Biochemist: The target is the RlpA-like protein double-psi beta-barrel domain-containing protein from Armillaria.

Target sequence: MVSLKHYALSVALLSAVMINAFTGPSTFYTPYGFVPGACGVIAESDGVSLSISLYDSSAHCGESIQVQYNGRTITVKVADECTSCAANGIELAADAFQQLDSLNKGIIPVTWNYV

Starting binder: GKYREYALRRIDYLFDKGKISDDERRRLRELADEWREDTKGMSDRDQREAMKEFVREYGLAERLAA

Predicted structure:
């Protein structure tokens, strides 16, 4: 018979892992050059825009996220909000997106976390 | 506005780099002023999105490498 102690430990470990990860679609943008984004900085080739809800009124401006796709990982910095994104969506700079997959994909499912 | 000022500095920069004529520079600066009047009642978010459209429409986003 499996003890209740083993069951409880397994549940605790799963809960800890779930706290740090986000999942959702990623699209891409071409940088606008000289127009600062919602964070007040010019979005660079390592930039990311968060959906309106994820952006949370500049709460994460300047923070870095680690984005994972198909065994690839990149680090990008929050620079703007994405007004066209789904609630759980992000928009990577095109150069950053290309490190994960071809721009021809248009949209890819990613996992990411604040670092 | 700050967004109008960003556009004006970019327009003057393009002129200084020989990318646009003086006539084009003056017209683009007039268009930026009109943009400012058309958008001054909007939220900051809406102004930012509208400026991105202005930049795209008039080809101001060309990145100049050092």
């Amino acid at each position: 018979m499996v003890s209740l102690k083993h069951y409880a430990l397994s549940v605790a470990l799963l809960s800890a892992v779930m706290i740090n990860a986000f999942t959702g679609p990623s699209t891409f943008y071409t940088p606008y050059g000289f127009v600062p984004g919602a964070c007040g900085v010019i979005a660079e080739s390592d930039g990311v825009s968060l959906s309106i809800s994820l952006y949370d009124s500049s709460a994460h401006c300047g923070e870095s996220i680690q984005v994972q796709y198909n065994g690839r990982t990149i680090t990008v910095k929050v620079a703007d909000e994405c007004t066209s994104c789904a609630a759980n969506g992000i928009e990577l700079a095109a150069d950053a997106f290309q490190q994960l997959d071809s721009l021809n994909k248009g949209i890819i499912p990613v996992t990411w976390n604040y670092v | 506005g700050k967004y109008r000022e960003y556009a004006l500095r970019r327009i003057d920069y393009l002129f200084d780099k020989g990318k646009i004529s003086d006539d084009e520079r003056r017209r683009l600066r007039e268009l930026a002023d009109e943009w400012r009047e058309d958008t001054k009642g909007m939220s900051d978010r809406d102004q930012r999105e509208a400026m991105k459209e202005f930049v795209r429409e008039y080809g101001l986003a060309e990145r100049l490498a050092a």

Structural biologist: All structures and binding effects here are computed, not measured in a laboratory.

Biochemist: How should a candidate with the binder mutations R45S, E49M, K52E and R63A rank against the starting design, our reference?

Structural biologist: Below it, as predicted. Three positive charges disappear from helix 3 and the following loop. Neither design is placed reliably on the target, so contacts cannot explain the drop.

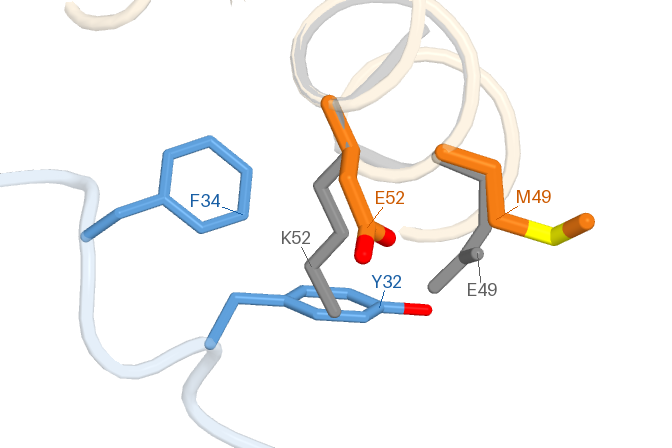
Binder mutations K52E and E49M near target Y32 and F34, with the old binder overlaid on the new pose, old side chains gray, new ones orange and target residues blue. The close-ups each come from a single predicted structure, whose polar contacts are dashed; the text counts only contacts that most of the models share.

Biochemist: I need a binder at least as good as the reference. Does A7R, R56I, L60M and A61L clear that bar?

Structural biologist: No, it is predicted to fall short. Helix 1 gains a charge, while helix 3 and the loop take new hydrophobic side chains, but the docking stays uncertain.

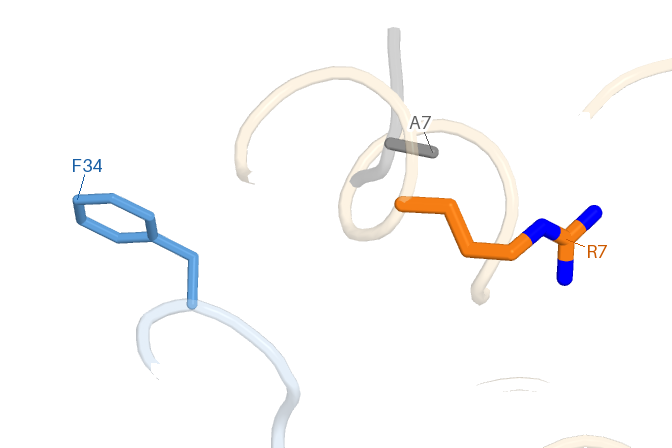
A7R near target F34.

Biochemist: Good or bad for binding: Y6F with R45Q?

Structural biologist: Bad, in the prediction. Helix 1 loses a hydroxyl and helix 3 a charge, with no dependable interface to show why that matters.

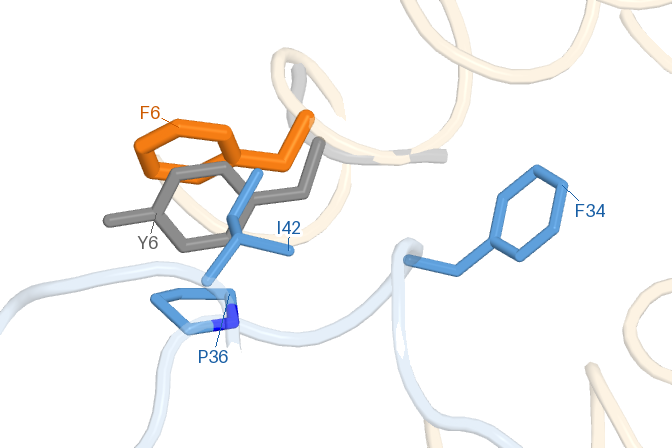
Y6F near target F34, P36 and I42.

Biochemist: What is the expected affinity change for R10I, R45Q, R48H and L60T?

Structural biologist: A predicted decrease. Three arginines in helices 1 and 3 give way to largely uncharged residues, and the loop becomes more polar. The binder's placement remains unresolved.

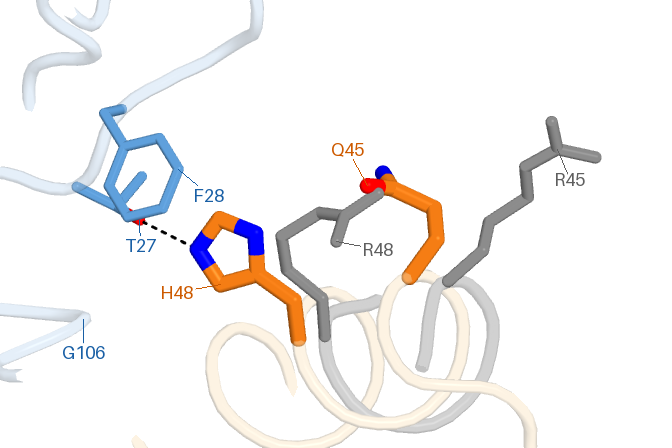
R48H and R45Q with target T27, F28 and G106.

Biochemist: Does K52N with R56G enhance binding?

Structural biologist: No, it reduces predicted binding. Helix 3 gives up two long, positive side chains, and glycine generally loosens a helix, though there are no trustworthy contacts to interpret.

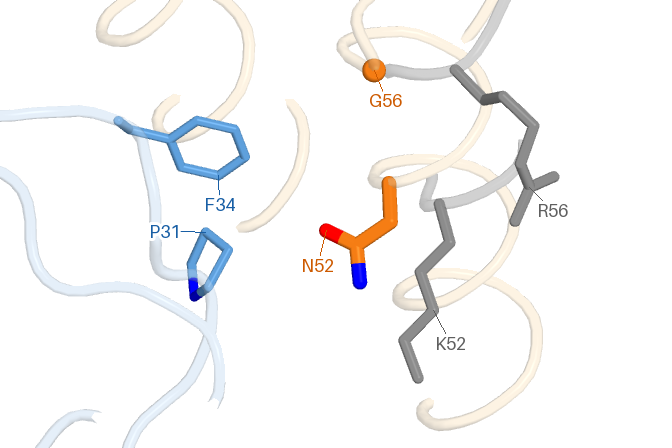
K52N and R56G near target P31 and F34.

Biochemist: Where should Y6F, A7I, R10F and V55E rank?

Structural biologist: Below the reference, by prediction. A more hydrophobic helix 1 and an extra acid on helix 3 still yield no clear binding mode.

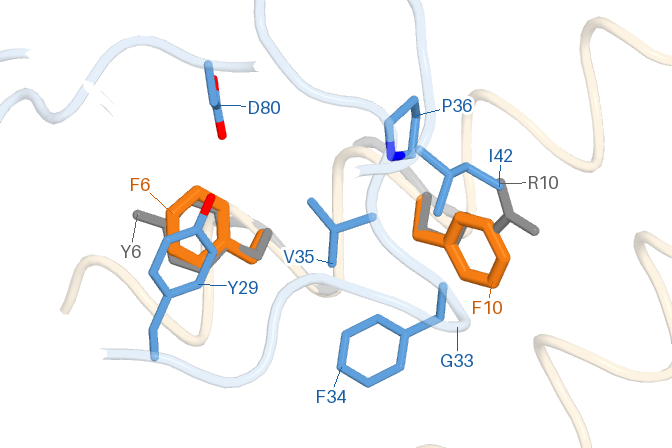
Y6F and R10F with target residues including F34, V35 and P36.

Biochemist: Does R9E, R10G, L14Q and A61N at least match the reference?

Structural biologist: Yes, it is predicted to surpass it by far, and becomes the new reference. A well-defined interface now appears. In the binder's loop, N61 hydrogen-bonds to the backbone of target P31, packs against target Y32, and makes a backbone-to-backbone hydrogen bond with target G33. Asparagine's amide suits exposed backbone, offering a bond that alanine's side chain cannot.

On helix 1, E9 rests against target F34, G10 only grazes that ring, and Q14 makes no lasting contact. Removing the arginine at 10 may make room for F34, but the four mutations share the credit.

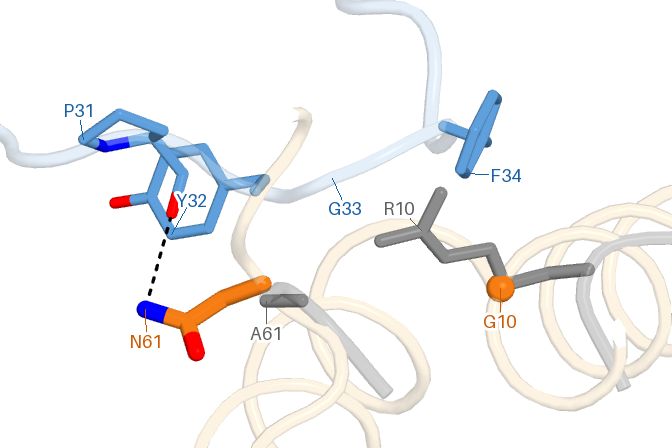
A61N and R10G beside target P31, Y32, G33 and F34.

Biochemist: Is E9L with R48Y good or bad for binding?

Structural biologist: Very bad, by prediction. In the reference, binder E9 touches target F34, while R48 on helix 3 lies against target G37 and A38 and forms a salt bridge with target E81. Tyrosine cannot supply that charge, which may be why the defined interface vanishes.

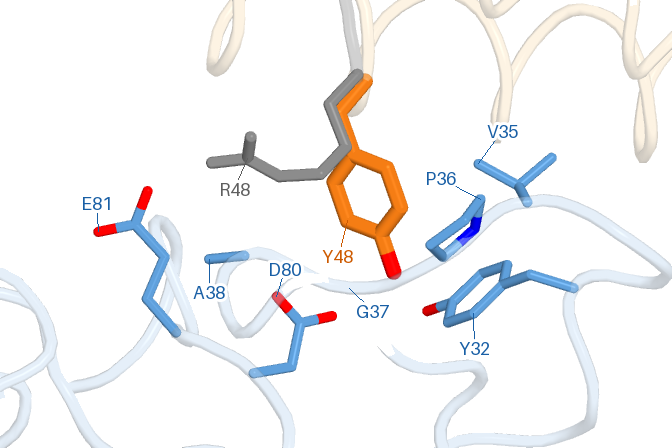
R48Y overlaid on the reference pose, near target G37, A38 and E81.

Biochemist: What affinity change is expected from R48W, R56T, L60E and E62R?

Structural biologist: A large predicted decrease, with the docking again uncertain. Binder R48 loses its pairing with target E81. Binder R56 had hydrogen-bonded to target T30 and leaned on Y32, whereas loop residues L60 and E62 only brushed target G33. The helix 3 mutations are the likelier culprits, though none is isolated.

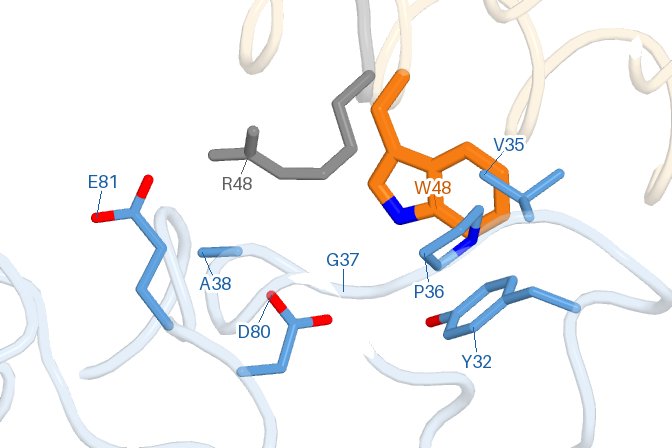
R48W overlaid on the reference pose, near target G37, A38 and E81.

Biochemist: Do E9Y, R45H, R48K and R63N enhance binding?

Structural biologist: No, predicted binding falls sharply, and no reliable placement survives. Besides the E9 contact with target F34, this alters three salt-bridging arginines. Binder R45 and R48 both paired with target E81, and R45 also touched T83. Binder R63 lay along target G33, F34 and I42 and paired with E44. Lysine keeps a charge at 48, but that is not enough in this combination.

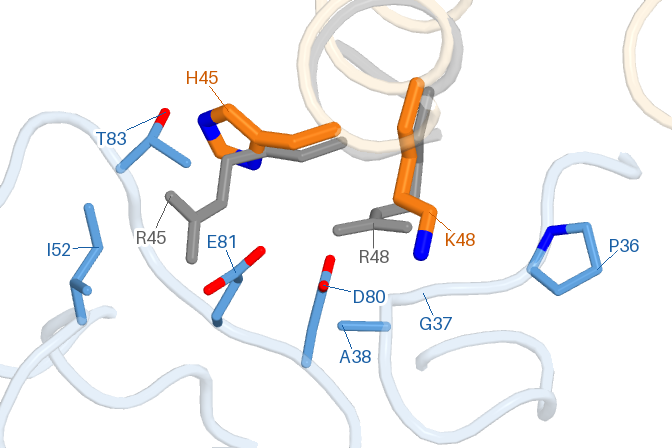
R48K and R45H overlaid on the reference pose, near target D80, E81 and T83.

Biochemist: How should G10R with N61D rank?

Structural biologist: Far below the reference, with no settled binding mode predicted. Arginine restores bulk where glycine skimmed target F34. Aspartate resembles asparagine in shape, but its side chain cannot donate a hydrogen bond to the backbone carbonyl of target P31. Either mutation could be responsible.

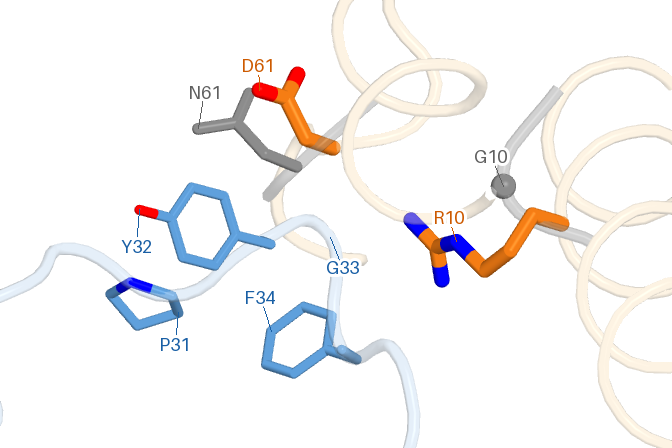
N61D and G10R beside target P31, Y32, G33 and F34.

Biochemist: Is a candidate with G10V, R45T, R48I and R63W at least as good as the reference?

Structural biologist: No, it is predicted to fall far short, and its position on the target is unclear. The binder loses the arginines that paired with target E81 and E44, and neutral side chains cannot replace those salt bridges. Valine may also crowd target F34.

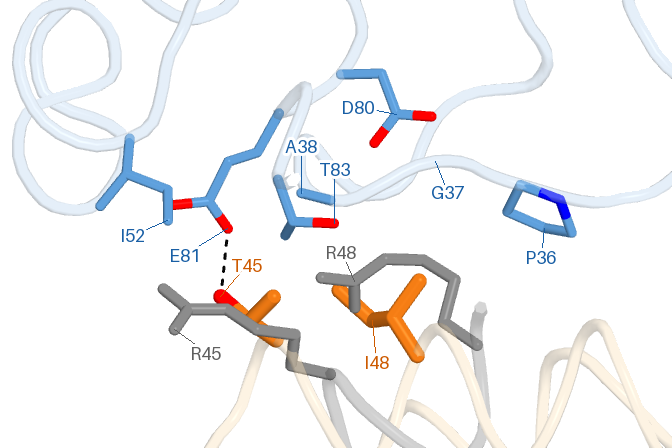
R48I and R45T near target G37, A38, E81 and T83.

Biochemist: Good or bad: K52T with R56I?

Structural biologist: Very bad for predicted binding, and the interface loses definition. Both original side chains packed against target Y32, with binder K52 also bridging to target D80 and R56 bonding to target T30. The short, branched replacements lack the charge and probably the reach.

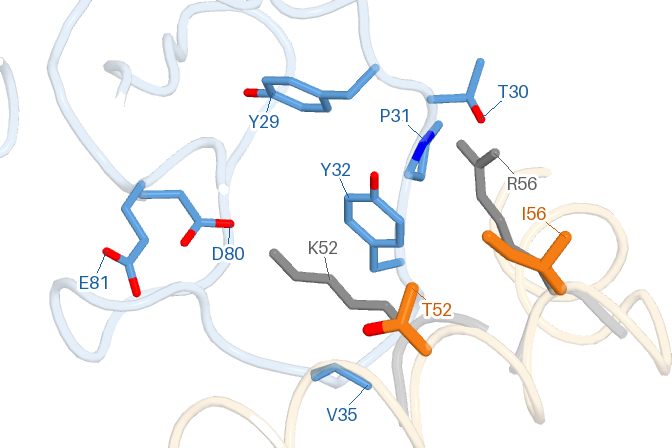
K52T and R56I overlaid on the reference pose, near target T30, Y32 and D80.

Biochemist: What should E9Y, E49T, L60H and R63Y do to affinity?

Structural biologist: Lower it greatly, the prediction says, leaving no dependable docking. Binder E9, E49 and L60 had touched target F34, T83 and, faintly, G33. Binder R63 had combined packing with a salt bridge to target E44. Tyrosine could pack but cannot match that charge, which plausibly contributes.

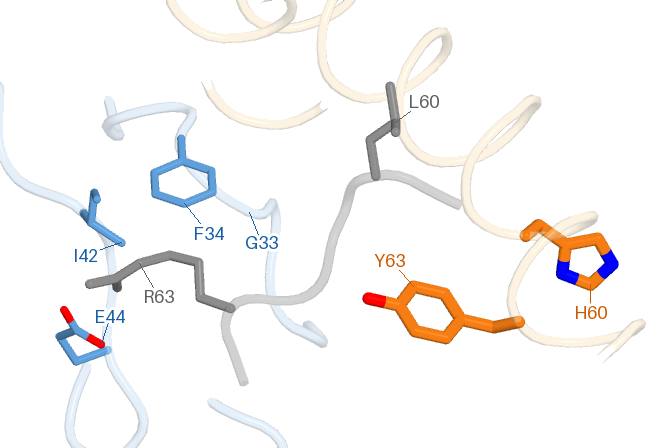
R63Y and L60H overlaid on the reference pose, near target G33, F34, I42 and E44.

Biochemist: Does R45V with M51A enhance binding?

Structural biologist: No, it reduces predicted binding, although the binder stays docked. V45 has no steady partner, so the arginine's contacts with target E81 and T83 are gone, and binder E49 also leaves T83. A51 still touches target V35, as methionine did. Binder R56 gains a hydrogen bond to the backbone of target P31, and N61 packs against that proline, but these apparently do not compensate.

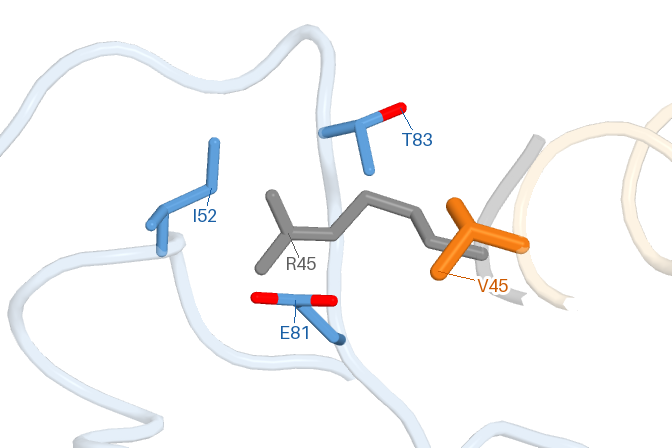
R45V near target I52, E81 and T83.

Biochemist: Where should R56N with L64M rank?

Structural biologist: Above the reference in predicted binding, so it takes over. N56 gives up the arginine's hydrogen bond and only grazes target T30 and Y32, while loop position 64 has no steady contact before or after. Binder E49 gains a hydrogen bond to target T83, but binder V55 loses contact with target V35, and N61 with Y32. These shifts do not clearly explain the gain, though they show that R56 is dispensable here.

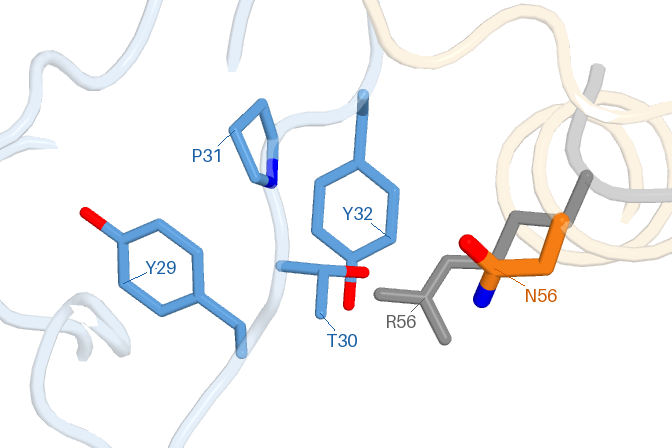
R56N beside target Y29, T30, P31 and Y32.

Biochemist: Does Y6F with N56D hold up against that reference?

Structural biologist: No, it is predicted to fall short. F6 packs against target F34, V35 and P36 just as tyrosine did, and D56 now rests on target Y32. The contacts offer no clear cause, although an added acid may be unwelcome on a helix facing target D80 and E81.

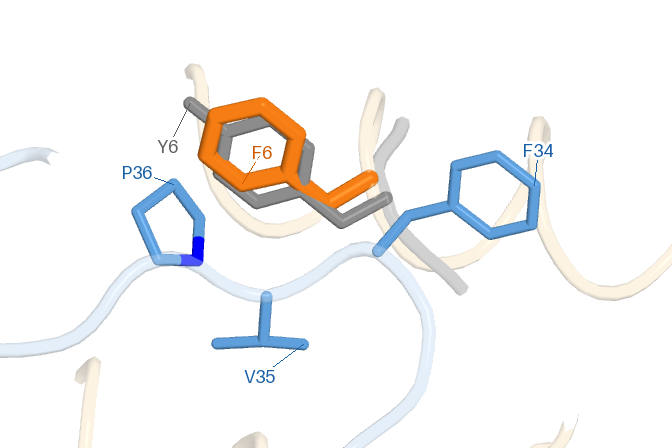
Y6F against target F34, V35 and P36.

Biochemist: Which design is best overall, and what does this target want?

Structural biologist: The one carrying R9E, R10G, L14Q, A61N, R56N and L64M, predicted to bind far better than the start, with a confident interface.

Final binder: GKYREYALEGIDYQFDKGKISDDERRRLRELADEWREDTKGMSDRDQREAMKEFVNEYGLNERMAA

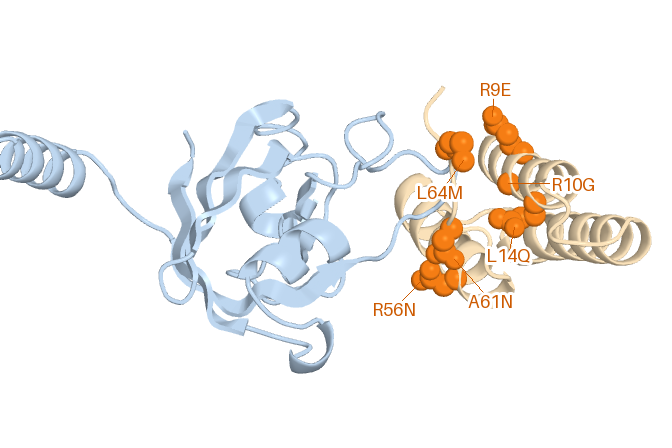
The final complex, with the target pale blue, the binder pale orange and the side chains that differ from the start as orange spheres.

Structural biologist: The predictions favor covering the target's loop from P31 to A38 while pairing with the acids around it. Binder aromatics Y3, Y6 and Y13, with E9 and M51, cover target F34, V35 and P36 between them. Binder K52 and V55 pack against target Y32, N61 hydrogen-bonds to the loop's backbone, and E49 to target T83.

Long, positive side chains supply the salt bridges: binder R45 and R48 to target E81, K52 to D80, and R63 to E44. The predictions favor keeping these, along with glycine at binder position 10 and asparagines at 56 and 61. They argue against stripping those charges, adding bulk at 10, or putting aspartate at 56 or 61, though each of these lessons rests on mutations made in combination.